The target is a bacterial sulfotransferase family protein.

Target sequence: MRVFVLNTGRCGSVTLARACEELTNYTVGHESRARRVGDDRLDYPDQHIEIDNRLSWFLGELDERYGAEPLYVHLRRDPLQVARSFARRWENGNPAGVINAFAGALVIRPQPWPGEQRLEVCRFYVRTVTANIEAFLADKPHQMTVWLDEAEEWFPQLWERIGGEGDADAALKRFEVQHNAS

Starting minibinder sequence: MKLKDLSPEELQKKSQELLEEMEGYVSEKLKGQIGSLGSIDIDIPAEREIFKEILREALEKNGSPEFKEDVQEFTAMQYGIDPEDFDLDEYLK

A model of the two together, with the target as the first chain:
Amino acid sequence: MRVFVLNTGRCGSVTLARACEELTNYTVGHESRARRVGDDRLDYPDQHIEIDNRLSWFLGELDERYGAEPLYVHLRRDPLQVARSFARRWENGNPAGVINAFAGALVIRPQPWPGEQRLEVCRFYVRTVTANIEAFLADKPHQMTVWLDEAEEWFPQLWERIGGEGDADAALKRFEVQHNAS
Amino acid sequence: MKLKDLSPEELQKKSQELLEEMEGYVSEKLKGQIGSLGSIDIDIPAEREIFKEILREALEKNGSPEFKEDVQEFTAMQYGIDPEDFDLDEYLK
Repeated sequence: MRVFVLNTGRCGSVTLARACEELTNYTVGHESRARRVGDDRLDYPDQHIEIDNRLSWFLGELDERYGAEPLYVHLRRDPLQVARSFARRWENGNPAGVINAFAGALVIRPQPWPGEQRLEVCRFYVRTVTANIEAFLADKPHQMTVWLDEAEEWFPQLWERIGGEGDADAALKRFEVQHNAS
Repeated sequence: MKLKDLSPEELQKKSQELLEEMEGYVSEKLKGQIGSLGSIDIDIPAEREIFKEILREALEKNGSPEFKEDVQEFTAMQYGIDPEDFDLDEYLK
């Protein structure tokens, strides 16, 4: 089975990827084909979990290639927290590539964005991508919508649903903070 | 020149160059988990610990004082902290 984890970015995708590494019967990728162009970009193996927020920009081709067969996981976090995370990165000189593309090319402006408008642009991005994911999922029989802060509830259900093998307890612990692991 | 003194365009370029350098030092296993370093969200506590792990690996591979200073300035900026008030060694304990 293929599993595609769709999200806006800034939703805990790295945490989920590390948790899924405890699986012994799946390969796991995080943005694993993000640098590829053409047919190869969406050519994912069977028994694979892909976590890639950029897939939200390829939903038409994802549908055409895989249709209803995969499990689609919509990984969510509070949308204002997501937008604030994107905006803070931008303000701190480390803007996300998807925000650069959206704010610089998809929303056409003759001048740089004023600093006070960055959060508004990021909120628009989060809303836009979320709406596109929801529209894509509307006809998918195999889907889960899950919230990052509720992983204790949904991650065991995900593990069971994909027939996961491995140390599920170790995987779930990846969502916890480990302050003394220095 | 300090990162805080750079124009927005220069700061973005320098930040990206530093991230790419750090990605070059990270083990292939960890790199496969994170994709790009920009994917890490330090506002998420579990991902903050992953970010610390990456910084430790990069500083182990490049021990130059100049690189360490760049990492300190960059990290402080990601938290909105003045680099002069940020203790990278304490952060990584």

All structures and effects on binding described here were computed by a predictive model, and none was measured in a laboratory.

## Mutant 1: position 19

Following the mutation of L to K at position 19, predicted binding was essentially unaltered. In the binder's first helix, L19 had only grazed target N94. The lysine lay against N94 and hydrogen-bonded to it, but also brought its positive charge near target R89. The new bond and the repulsion may have offset each other. The starting design remained the running best.

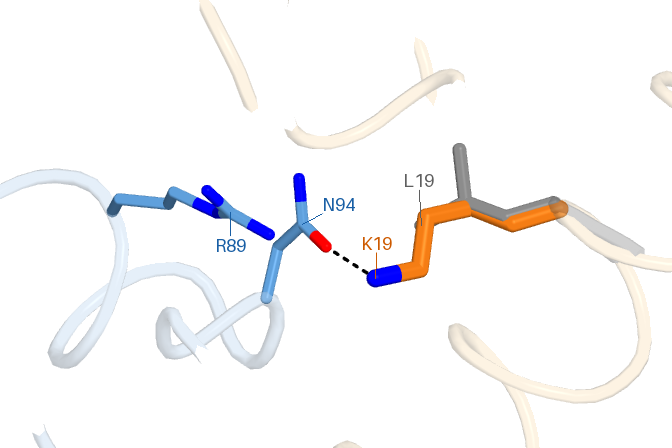
L to K at binder position 19 beside target R89 and N94, with the old side chain gray, the new one orange and target residues blue. Here and below, any dashes link polar atoms that lie close in one sampled model; the text counts only contacts that most of the models share.

## Mutant 2: positions 32 and 50

The bottom line on G to R at position 32 with I to V at position 50 was improved predicted binding. Position 32, in the second helix, only brushed target H30 with either residue. In the third helix, I50 had rested against target V14 and R18, whereas the shorter valine kept only R18. Binder E53 also lost its salt bridge to that arginine. These contacts do not explain the gain, and neither mutation can be credited alone. Both were carried forward.

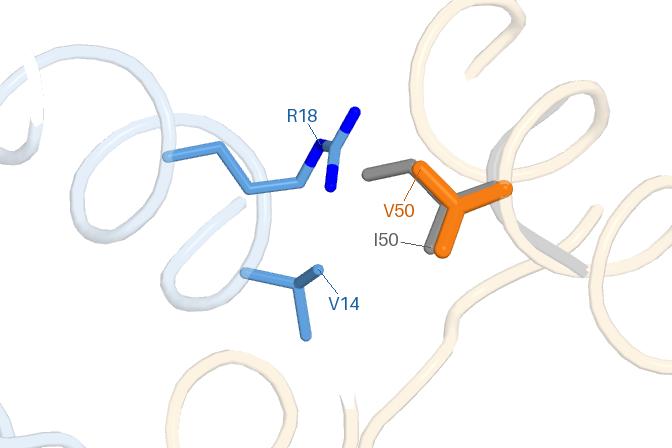
I to V at binder position 50, with target V14 and R18.

## Mutant 3: positions 77 and 79

If tested, M to K at position 77 with Y to F at position 79 would be expected to come out about level with the running best. Both sites lay in the fourth helix. K77 kept methionine's backbone hydrogen bond to target N92, a kind of bond that needs no particular side chain, and also leaned against that residue. Neither aromatic ring at position 79 made lasting contact with the target. Binder V50 picked up target V14, but neither mutation was kept.

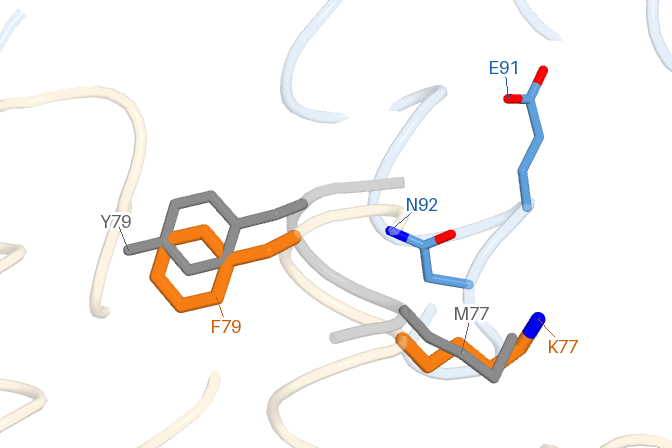
M to K at binder position 77 and Y to F at position 79, with target E91 and N92.

## Mutant 4: positions 19 and 78

The model suggested that L to V at position 19 with Q to M at position 78 did not appreciably affect recognition of the target. Valine gave up leucine's faint contact with target N94. In the fourth helix, Q78 had skimmed target N92 and N94, while M78 made a backbone hydrogen bond to N92. Binder Q12 came away from target P95. Both replaced residues had been loosely engaged, which may explain the tolerance. The running best stood.

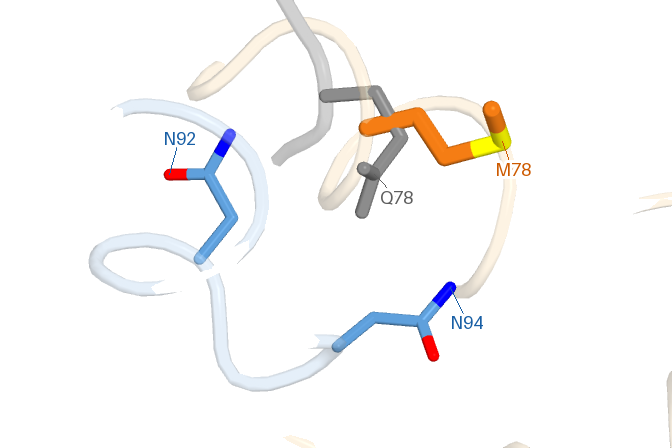
Q to M at binder position 78, with target N92 and N94.

## Mutant 5: positions 38 and 41

With G to V at position 38 and D to F at position 41, predicted affinity was greatly diminished versus the running best. Both sites lay in the loop between the second and third helices. The G38 backbone had hydrogen-bonded to target R10 and R89, while D41 had formed salt bridges with target R10 and R77 and a hydrogen bond with target S85.

The model could not place this mutant reliably, so its contacts are unknown. Valine restricts a backbone far more than glycine does, and phenylalanine cannot form a salt bridge, so either could have been responsible. Both were discarded.

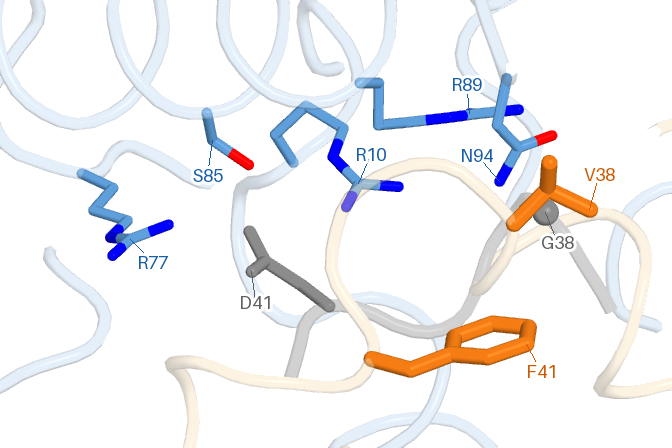
G to V at binder position 38 and D to F at position 41, laid onto the earlier design's pose, with target R10, R77, S85 and R89.

## Mutant 6: positions 19 and 44

Swapping L to K at position 19 and I to M at position 44 gave a stronger predicted binder. K19 again hydrogen-bonded to target N94 while sitting near target R89. In the loop, I44 had touched target R77 and L148; the flexible, unbranched methionine kept L148 and traded R77 for target G12.

Elsewhere, target R35 gained a salt bridge with binder E23 and a hydrogen bond with the backbone of binder G35, and binder S36 bonded to target E31. Some contacts lapsed, including the bond from binder D41 to target S85. Lysine alone had been neutral, which points toward methionine or the combination, although that earlier test used a different background. Both mutations entered the running best.

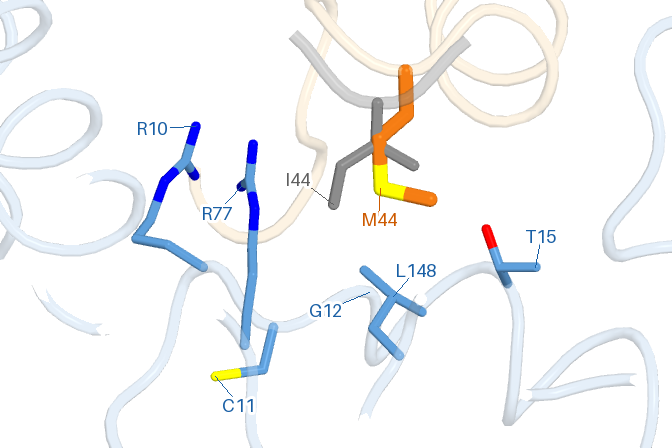
I to M at binder position 44, with target residues including G12, R77 and L148.

## Mutant 7: positions 19 and 77

Following K to W at position 19 and M to K at position 77, predicted binding was sharply reduced. Tryptophan lost the hydrogen bond to target N94 and scarcely reached that residue. K77 kept contact with target N92 and added a backbone bond to it, while binder G35 lost its bond to target R35. Since K77 had been tolerated in mutant 3, the bulky tryptophan is the likelier cause, though it was not tested alone. Neither was kept.

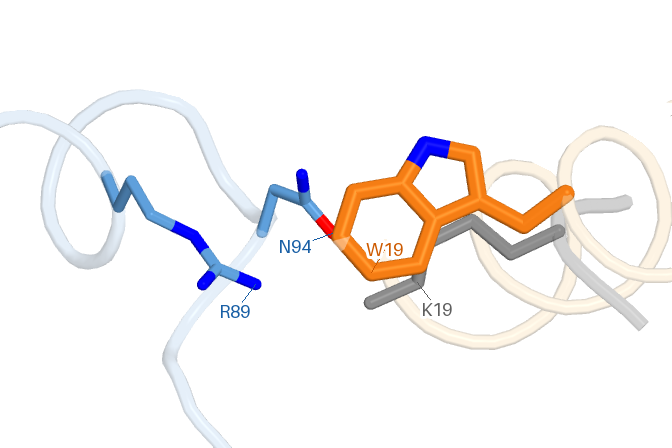
K to W at binder position 19, with target R89 and N94.

## Mutant 8: positions 33 and 49

The verdict on Q to H at position 33 with E to R at position 49 was much poorer predicted binding. In the second helix, histidine preserved glutamine's hydrogen bond to target E21 and backbone bond to target H30, but no longer lay against target R18. In the third helix, E49 had had no stable partner, and R49 merely brushed target E176. Binder G35 and S36 also lost their bonds to target R35 and E31, respectively. Reversing a negative charge near an arginine-rich surface may have hurt, as may the lost packing, but the pair cannot be separated. Both were dropped.

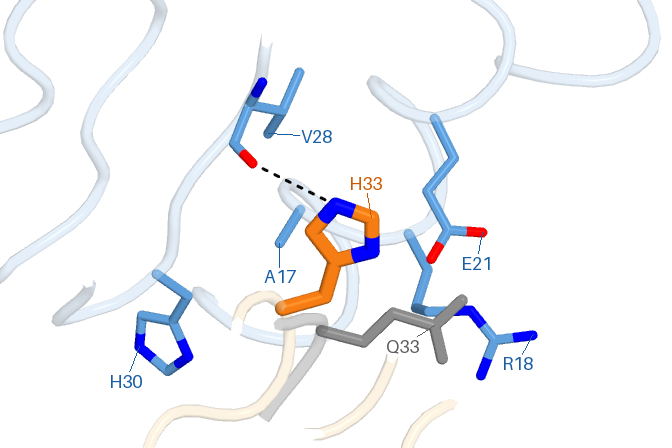
Q to H at binder position 33, with target residues including R18, E21 and H30.

## Mutant 9: position 41

If tested, D to Q at position 41 would be expected to fall behind the running best. Glutamine stayed against target R10 and hydrogen-bonded to the backbone of target R10, C11 and G12, but aspartate's salt bridges to target R10 and R77 disappeared. Binder D43 took up a bridge to R77 without rescuing the result. This single mutation suggests that charge mattered more here than extra neutral hydrogen bonds. D41 stayed.

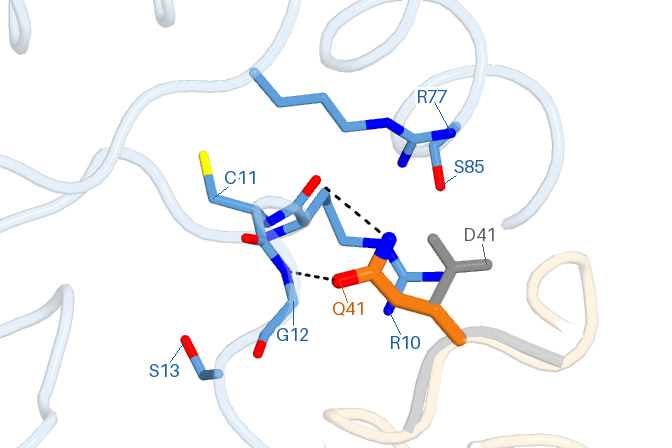
D to Q at binder position 41, with target residues including R10, C11, G12 and R77.

## Mutant 10: position 77

The model suggested that M to Y at position 77 hindered recognition of the target. Methionine had nestled against target N92, which tyrosine hardly touched, and binder S36 lost its bond to target E31. A rigid ring may fit this spot less readily than the flexible chains of methionine or lysine. M77 was retained.

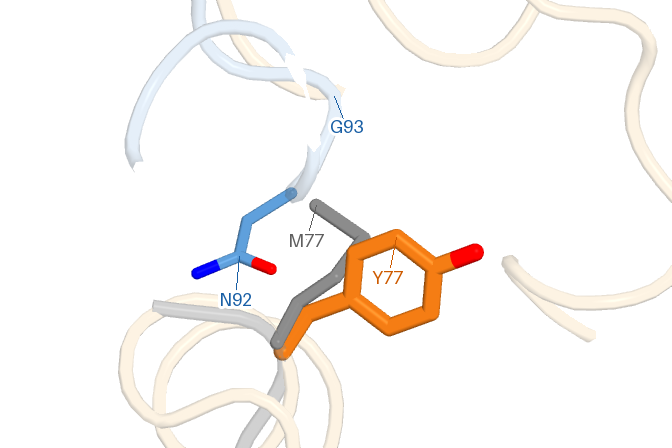
M to Y at binder position 77, with target N92 and G93.

## Mutant 11: position 41

For D to Y at position 41, predicted affinity was far below that of the running best. Tyrosine looked well connected, lying against target R10, R77 and S85 and hydrogen-bonding to R77. However, the salt bridges were gone, binder G35 lost its bond to target R35, and binder M44 shifted from target G12 to T15. The drop exceeded glutamine's, plausibly because bulk compounded the missing charge. The mutation was set aside.

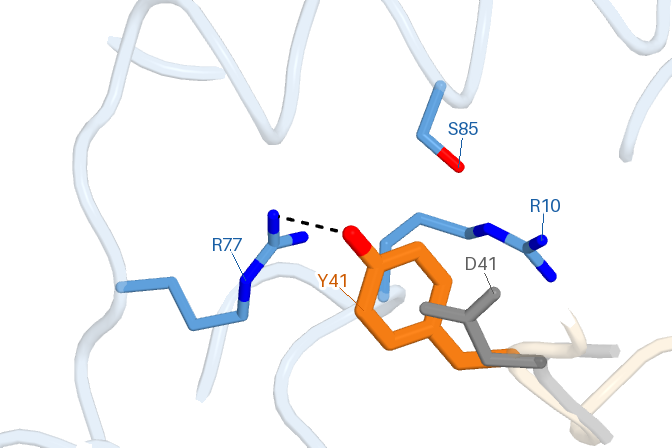
D to Y at binder position 41, with target R10, R77 and S85.

## Mutant 12: positions 47 and 50

Swapping E to S at position 47 and V to T at position 50 left a much weaker predicted binder. From the third helix, E47 had hydrogen-bonded to the backbone of target V14 and T15 and to the T15 side chain. Those residues lie near the start of a helix, where exposed backbone NH groups commonly welcome a carboxylate. The short serine only just reached T15. Meanwhile, T50 touched target V14 and hydrogen-bonded to target R18, against which valine had rested. Losing glutamate's bonds seems the likelier cause, though neither mutation was isolated. Neither was carried forward.

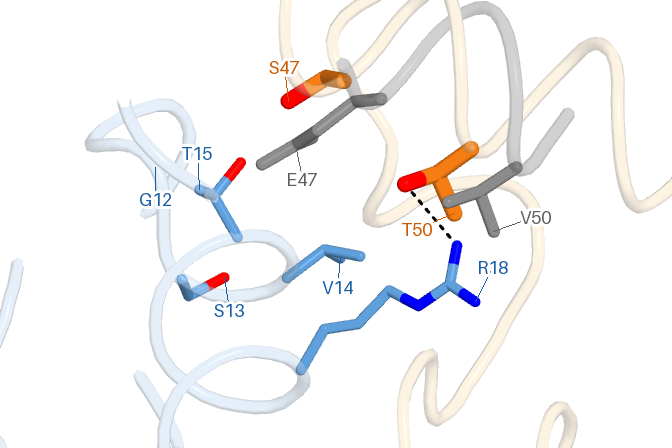
E to S at binder position 47 and V to T at position 50, with target residues including V14, T15 and R18.

## Mutant 13: positions 41 and 77

Following D to W at position 41 and M to L at position 77, modelled binding was greatly reduced. Tryptophan contacted target R10 and C11 and hydrogen-bonded to target S85, but forfeited aspartate's salt bridges, and binder G38 lost its bond to R10. Leucine exchanged methionine's packing against target N92 for a backbone bond. New salt bridges from binder D43 and E53 did not make up the difference. The result fit the other replacements of D41, although leucine may have contributed. The running best was unchanged.

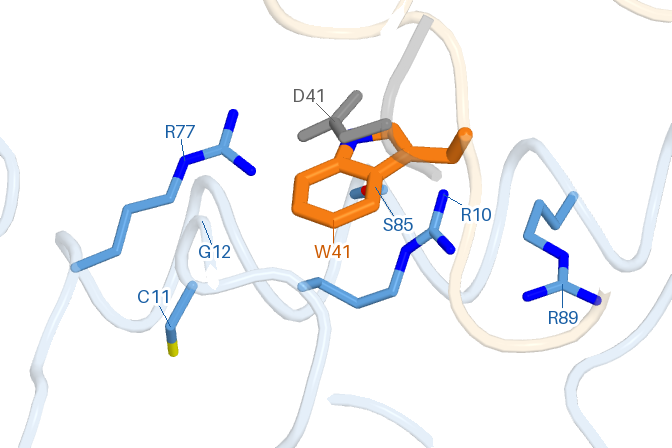
D to W at binder position 41, with target residues including R10, C11, R77 and S85.

## Mutant 14: positions 40 and 78

The bottom line on I to L at position 40 with Q to K at position 78 was far poorer predicted binding. In the loop, the I40 backbone had bonded to target R10, whereas leucine touched target V14 instead. Q78, which in this running best lay against target N94 and hydrogen-bonded to it, gave way to a lysine that kept only the backbone bond to target N92. Each site thus lost a polar contact, and either loss could account for the drop. Both mutations were rejected.

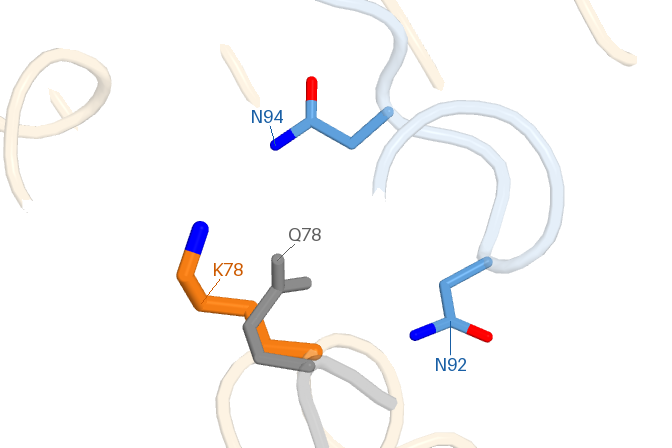
Q to K at binder position 78, with target N92 and N94.

## Mutant 15: position 39

If tested, S to N at position 39 would be expected to come out ahead of the running best. In the loop, asparagine preserved serine's hydrogen bond to target E31 and also settled against target H30. Binder I34 regained contact with target V14. The larger polar side chain probably helped by adding packing without sacrificing the existing bond. This mutant became the running best.

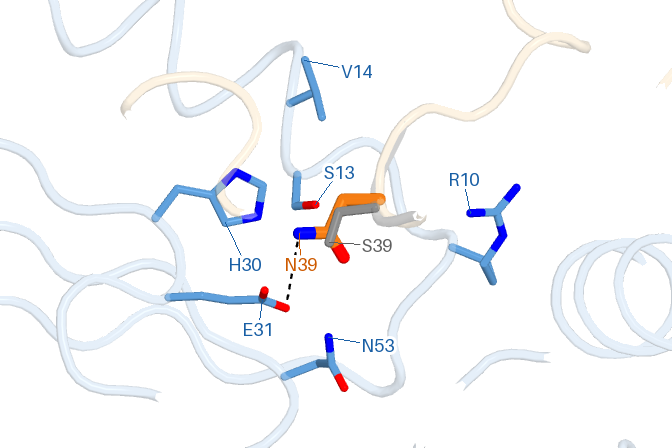
S to N at binder position 39, with target residues including V14, H30 and E31.

## Mutant 16: positions 38 and 46

The model suggested that G to D at position 38 with A to W at position 46 hindered recognition of the target. D38 kept the backbone bonds to target R10 and R89, adding a salt bridge to R89 and a hydrogen bond to the backbone of target G97. In the third helix, A46 had grazed target R174, while tryptophan bonded to its backbone and lay against both it and target V177. These richer contacts do not explain the loss, though strain from replacing a loop glycine is one possibility. Neither mutation was kept.

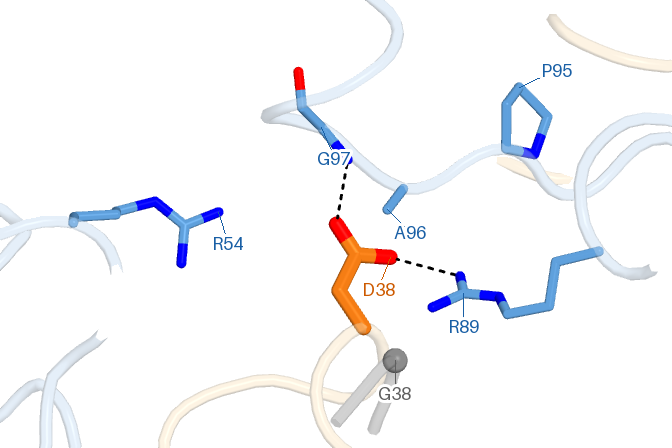
G to D at binder position 38, with target residues including R89 and G97.

## What the predictions favor

The overall best was mutant 15, predicted to bind far better than the start, with a confidently modelled interface. It carried L to K at position 19, G to R at position 32, S to N at position 39, I to M at position 44 and I to V at position 50.

Final sequence: MKLKDLSPEELQKKSQELKEEMEGYVSEKLKRQIGSLGNIDIDMPAEREVFKEILREALEKNGSPEFKEDVQEFTAMQYGIDPEDFDLDEYLK

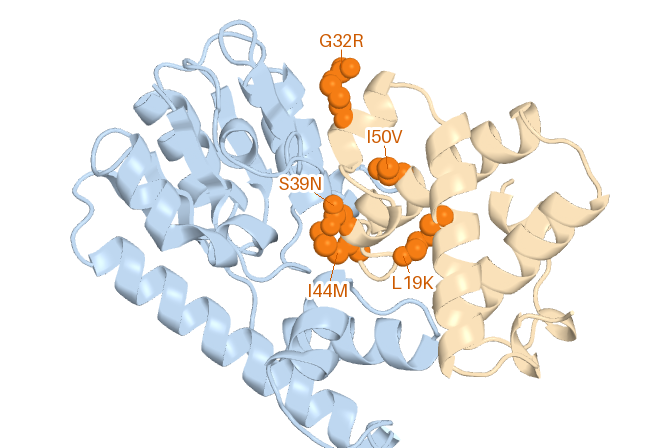
The whole final complex, with the target pale blue, the binder pale orange and side chains that differ from the start as orange spheres.

The predictions favor a binder loop that meets the target's arginines with negative charge and backbone hydrogen bonds. The clearest preference is for aspartate at position 41, facing target R10 and R77. Around it, they favor asparagine at 39 against target H30 and E31 and, on the weaker evidence of paired mutations, glycine at 38, isoleucine at 40 and flexible methionine at 44.

In the binder's helices, they favor glutamate at 47 reaching target T15, with glutamine at 33 and a compact hydrophobic residue at 50 beside target R18. Along target N92 and N94, they favor lysine at 19, a flexible chain at 77 and glutamine at 78. Most of these preferences also rest on paired mutations.

The predictions argue against neutral or aromatic replacements at 41 and tyrosine at 77, and more tentatively against tryptophan at 19, replacing glycine at 38, shortening 47 or reversing the charge at 49. Extra contacts were no guarantee of better predicted binding, especially when they cost the salt bridges of binder D41.